Mutations in a minibinder against GADD45 alpha

The target is growth arrest and DNA damage-inducible protein GADD45 alpha from oysters (Ostreidae).

Target sequence: MTVTDLLASKMAHEDRCYMSQVAEAVKDVVDMAATDKRLVLGAMPSAEFLGEEADSVALCLLLENKSDDVLISIQHKLVEAYCWENDIPLLKVDSEDKVRKILSSHTDPNNNEPDDLSCILVKNADKMSSSESMLADFFDYIIKNEIEPFPVITLPE

Starting binder: QEEEIEKALAKILRFVFFFIQIVIKRAKKKGNVEKAIEAINRLEKIAEKEIEEFMKKMDKPFVKSKKFRRKTKKRRKRRRRRRRRRK

Every structure and binding effect described here is computed, not measured.

1. Is F19M, in the binder's first helix, bad news for binding? No, predicted binding improves. F19 lies against target A47, L78, V79 and Y82, while methionine keeps only L78 and Y82. Binder I22 now reaches target Y82, and binder R26 trades its hydrogen bond to that tyrosine for closer contact with target N86. A flexible hydrophobic side chain may let its neighbours settle better than a rigid ring does. This design becomes the parent, the best so far and the base for further mutations.

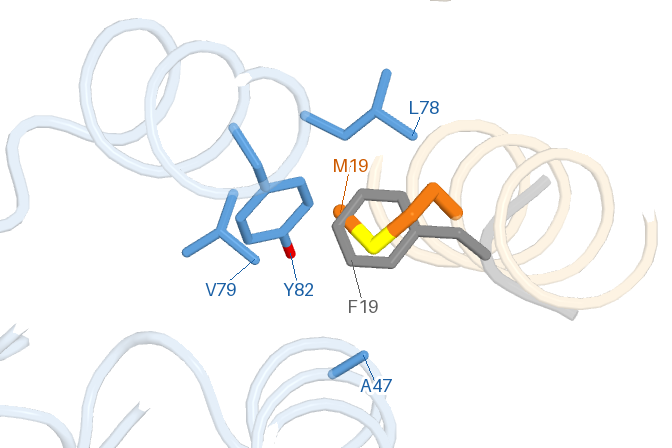
F19M beside target A47, L78, V79 and Y82, with the old side chain gray, the new one orange and target residues blue. In every panel, a dashed line is a polar contact in that particular model; only those that persist from model to model count as bonds in the text.

2. Does R26H, further along that helix, raise, lower or preserve binding? It lowers predicted binding sharply. R26 forms a salt bridge with target D55 and a hydrogen bond with target N86, whereas the histidine variant cannot be placed reliably on the target. Shorter and mostly uncharged, histidine probably cannot serve either partner well. R26 stays.

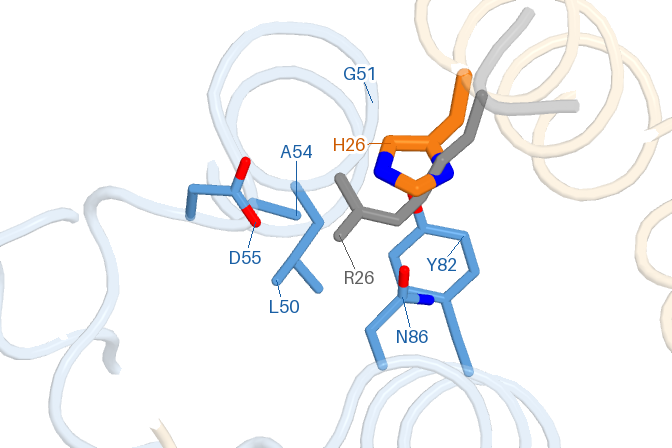
R26H with target G51, D55, Y82 and N86.

3. Imagine a binder that differs from the parent only by K29Y: how would its affinity compare? Its predicted affinity is lower. K29, in the first helix, donates a hydrogen bond to the backbone of target E52, while tyrosine finds no lasting partner. A flexible, positive side chain seems better suited to this acidic edge, and K29 is kept.

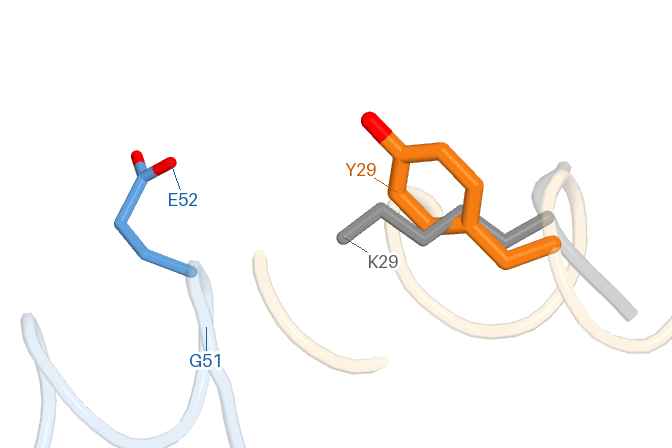
K29Y with target G51 and E52.

4. Does the I46V variant, altered in the second helix, retain less affinity than the parent? Yes, it is predicted to retain less. Both side chains rest on target K77 and L78, so the partners alone do not explain the loss. Valine is a carbon smaller and may fill the space less snugly. The parent is unchanged.

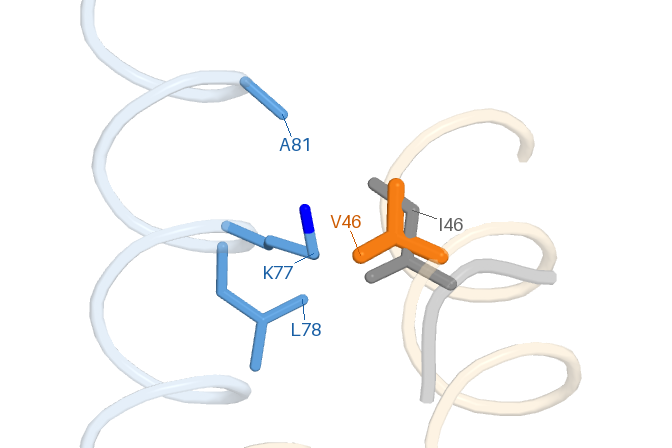
I46V with target K77, L78 and A81.

5. Is E50Y, a turn further along, bad news for binding? Yes, modelled binding weakens. Binder E50 touches target I74 and K77 and pairs with the lysine's charge. Tyrosine touches the same residues but cannot form the salt bridge, which likely accounts for the loss. E50 stays.

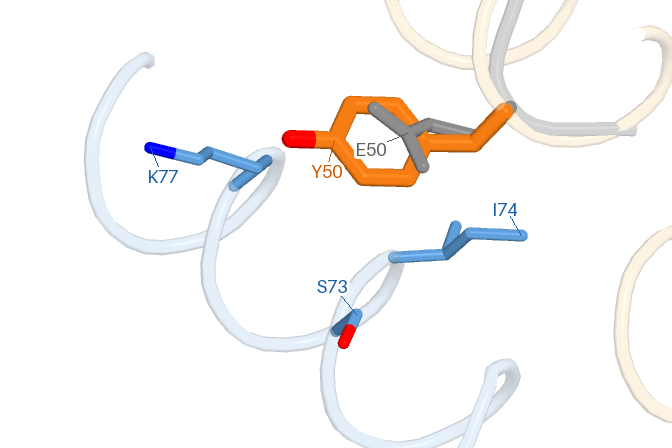
E50Y with target S73, I74 and K77.

6. Does F18I, in the first helix, raise, lower or preserve binding? It roughly preserves predicted binding. F18 spreads across target M44, A47 and E48. Isoleucine meets only M44, the binder shifts, and its K29 loses the hydrogen bond to the target backbone. The ring appears dispensable, but with no clear gain the parent stands.

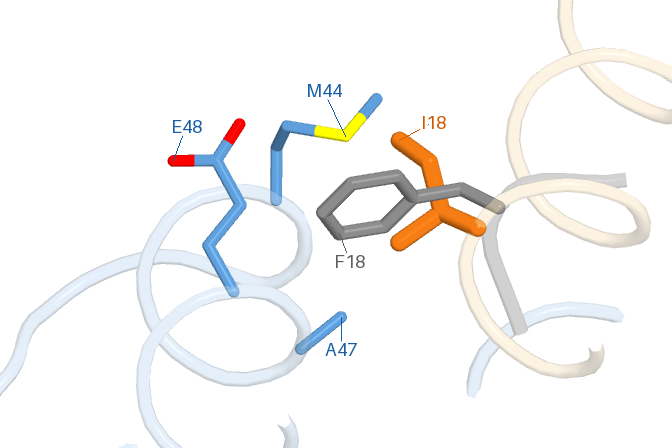
F18I with target M44, A47 and E48.

7. How would a binder differing only by R42M compare with the parent? Its computed affinity is lower. From the second helix, R42 makes a salt bridge with target E85. Methionine lies against target A81 and E85, but this neutral contact apparently cannot replace the charge pair. R42 is retained.

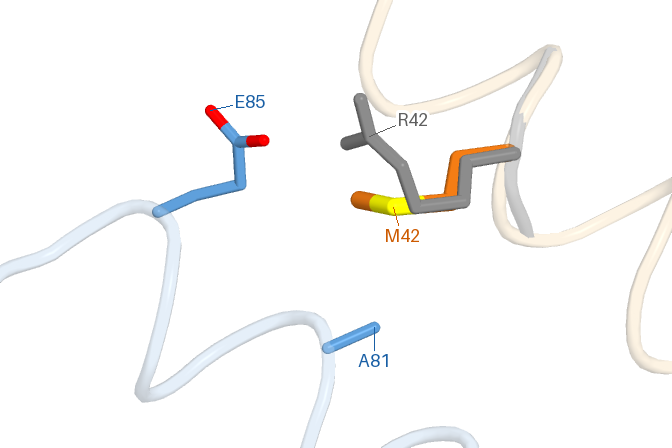
R42M with target A81 and E85.

8. Does a variant with both E50D and F54L in the second helix retain less affinity? Yes, the prediction is weaker, and its placement on the target is uncertain. In the parent, E50 contacts target I74 and forms a salt bridge with target K77, while F54 covers target V70. Both replacements keep the general chemistry but have less reach, which may matter, though neither can be blamed alone. Both are dropped.

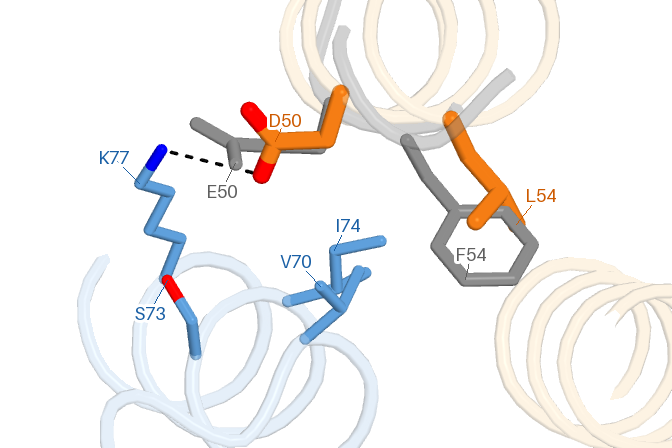
E50D and F54L with target V70, S73, I74 and K77.

9. Is F18V bad news for binding? No, it is good news in the prediction. Like isoleucine in step 6, valine keeps target M44 and gives up target A47 and E48. The binder shifts again, but here its R14 gains contact with M44 and its K29 keeps the hydrogen bond. These indirect differences may be why valine helps where isoleucine does not. F18V joins F19M in the parent.

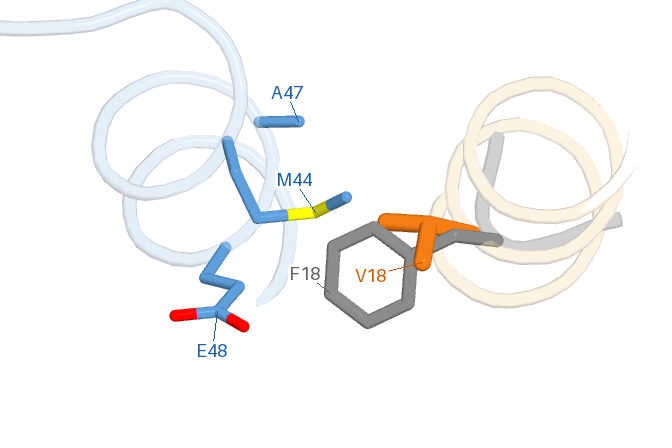
F18V with target M44, A47 and E48.

10. Does V16M, in the first helix, raise, lower or preserve binding? It lowers predicted binding. V16 only grazes target L78, and methionine makes fuller contact. Binder E50 also gains a hydrogen bond to target S73, but binder K29 loses its bond to the target E52 backbone. The longer side chain may help locally while disturbing the fit elsewhere. V16 stays.

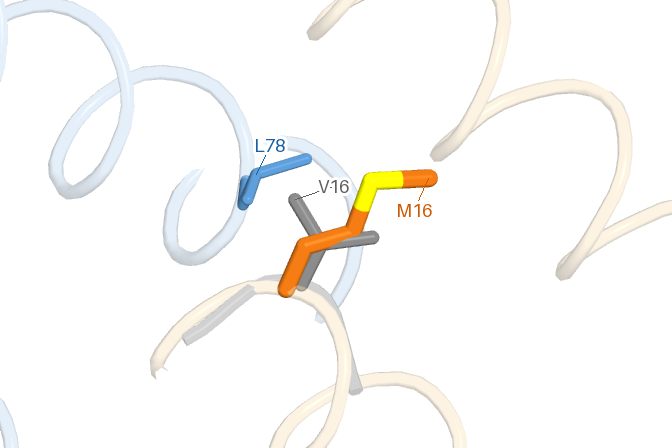
V16M with target L78.

11. Imagine I46V again, now in the parent that carries V18: how would affinity compare? It is predicted to be much lower. Here I46 rests on target L78, while valine touches both K77 and L78, so no lost partner explains the drop. Together with step 4, this suggests that isoleucine's extra bulk matters. I46 remains.

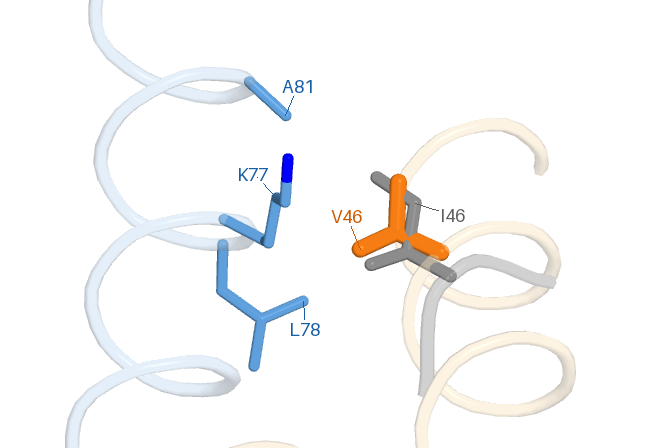
I46V with target K77, L78 and A81.

12. Does a variant with Q1S and I22A retain less affinity than the parent? No, it is predicted to hold much more. Position 1, at the binder's loose end, makes no stable target contact before or after. In the first helix, I22 touches target A47, G51 and Y82, while alanine keeps only Y82. Binder V18 now reaches target A47 and E48, and binder M19 reaches target A47. Removing bulk plausibly lets the helix sit closer, although the mutations are not tested separately. Both enter the parent.

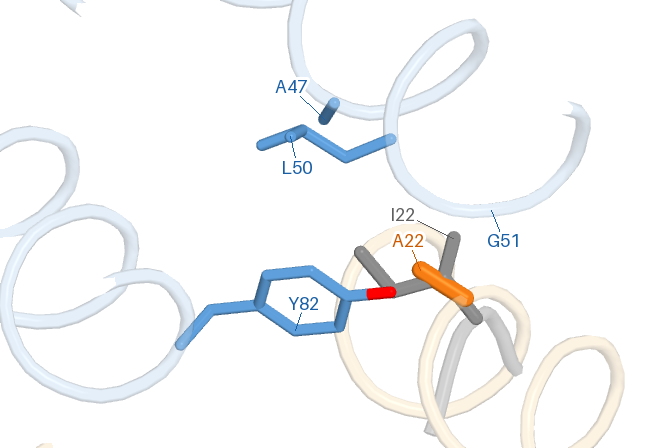
I22A with target A47, L50, G51 and Y82.

13. Is A47M, in the binder's second helix, bad news for binding? Yes, expected binding falls. The alanine just brushes target L78, and methionine has no consistent target contact, although binder I46 picks up target K77. The contacts offer no clear reason for the loss. The alanine stays.

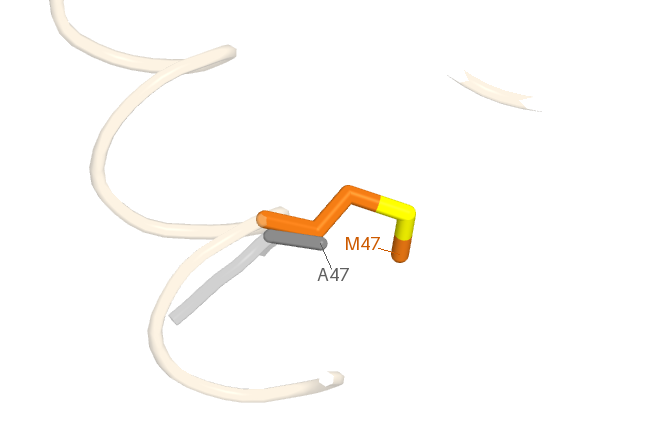
Binder mutation A47M, with no target residue close enough to be drawn.

14. Do A22Y and K29R together raise, lower or preserve binding? They lower predicted binding greatly, leaving no dependable bound arrangement. In the parent, A22 sits against target Y82 and K29 bonds to the target E52 backbone. Arginine keeps the positive charge, whereas tyrosine adds considerable bulk, so crowding is a plausible cause, but this step cannot separate the two. Neither is kept.

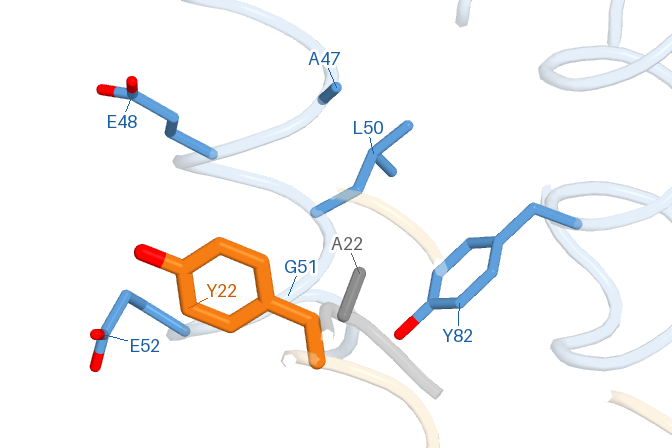
A22Y with target A47, G51, E52 and Y82.

15. How would a binder differing only by A22F compare with the parent? Its predicted affinity is far lower. Alanine fits beside target Y82, but with phenylalanine the binder has no convincing placement. An aromatic ring here is enough for a large loss without K29R, which supports the idea that room is scarce. A22 stays.

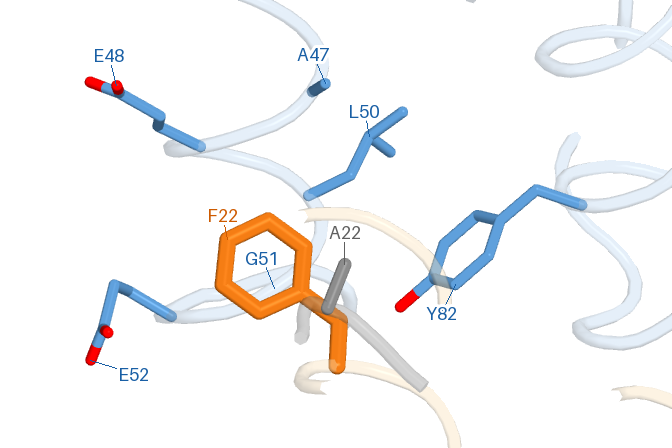
A22F with target A47, G51, E52 and Y82.

16. Does a variant with F15L and K35H retain less affinity? Yes, far less in the prediction, and how it would sit on the target is unclear. F15, in the first helix, nestles among target A43, M44, A47, Q75, L78 and V79. K35, in the second, lies against target E85. Leucine may underfill the pocket, and histidine largely gives up a positive charge beside an acid, so either could contribute. The parent keeps F15 and K35.

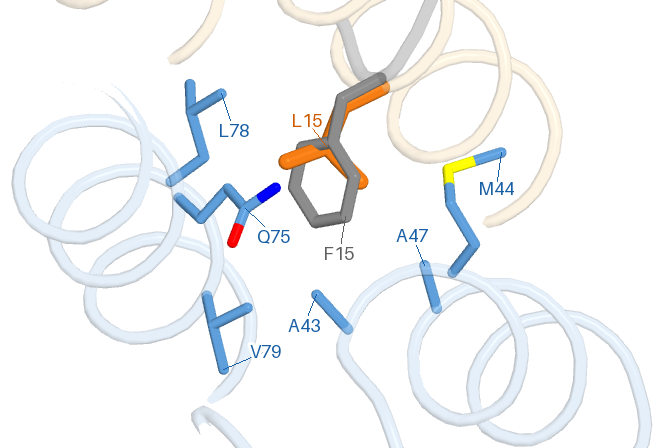
F15L with target A43, M44, A47, Q75, L78 and V79.

17. Is K25Y, in the first helix, bad news for binding? Yes, predicted binding drops steeply. K25 lies along target G51 and E52 and forms a salt bridge with the latter. Tyrosine only skims G51, the binder shifts, and its K30 loses a salt bridge to target D55. Losing these charge pairs probably loosens this end of the interface. K25 is kept.

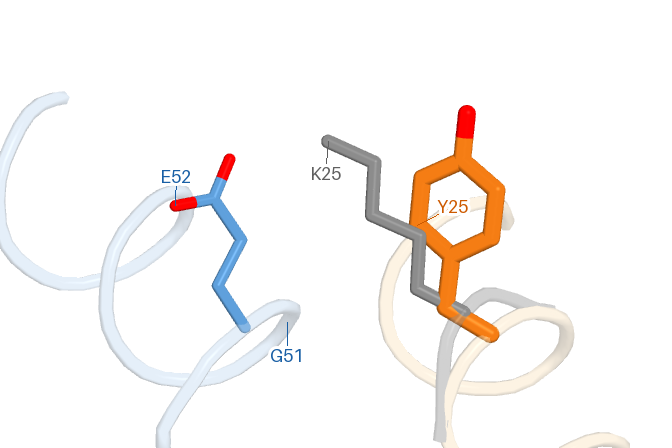
K25Y with target G51 and E52.

The best design overall comes from step 12 and carries Q1S, F18V, F19M and I22A. It is predicted to bind far better than the starting binder, with a confidently modelled interface.

Final binder: SEEEIEKALAKILRFVFVMIQAVIKRAKKKGNVEKAIEAINRLEKIAEKEIEEFMKKMDKPFVKSKKFRRKTKKRRKRRRRRRRRRK

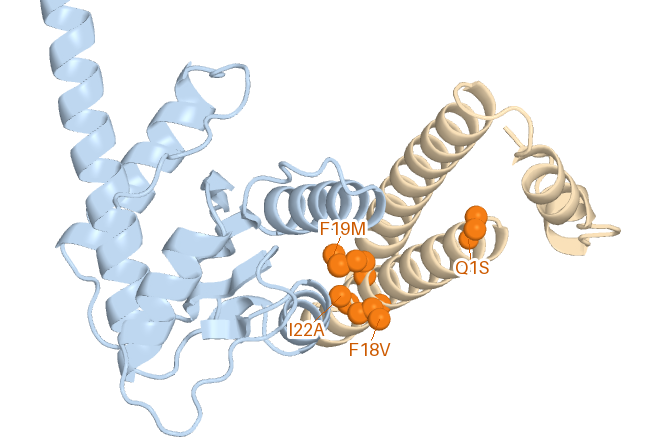
The final complex, with the target pale blue, the binder pale orange and side chains that differ from the start as orange spheres.

The predictions favor a hydrophobic centre that fits closely without crowding. On the binder, that means F15 in the pocket between target M44 and L78, a flexible methionine at 19 against target L78 and Y82, and small residues at 18 and 22, such as valine and alanine. Isoleucine is preferred to valine at binder position 46, beside target L78. Binder I12, V23, L43 and F54 extend the hydrophobic contact, though none is tested alone.

Around that centre, the predictions favor long, charged side chains: binder K25 and K29 toward target E52, R26 and the untested K30 toward target D55, R42 toward target E85, and E50 near target K77. They argue against neutral replacements at the tested charged positions, aromatic rings at binder position 22, and methionine at binder positions 16 and 47.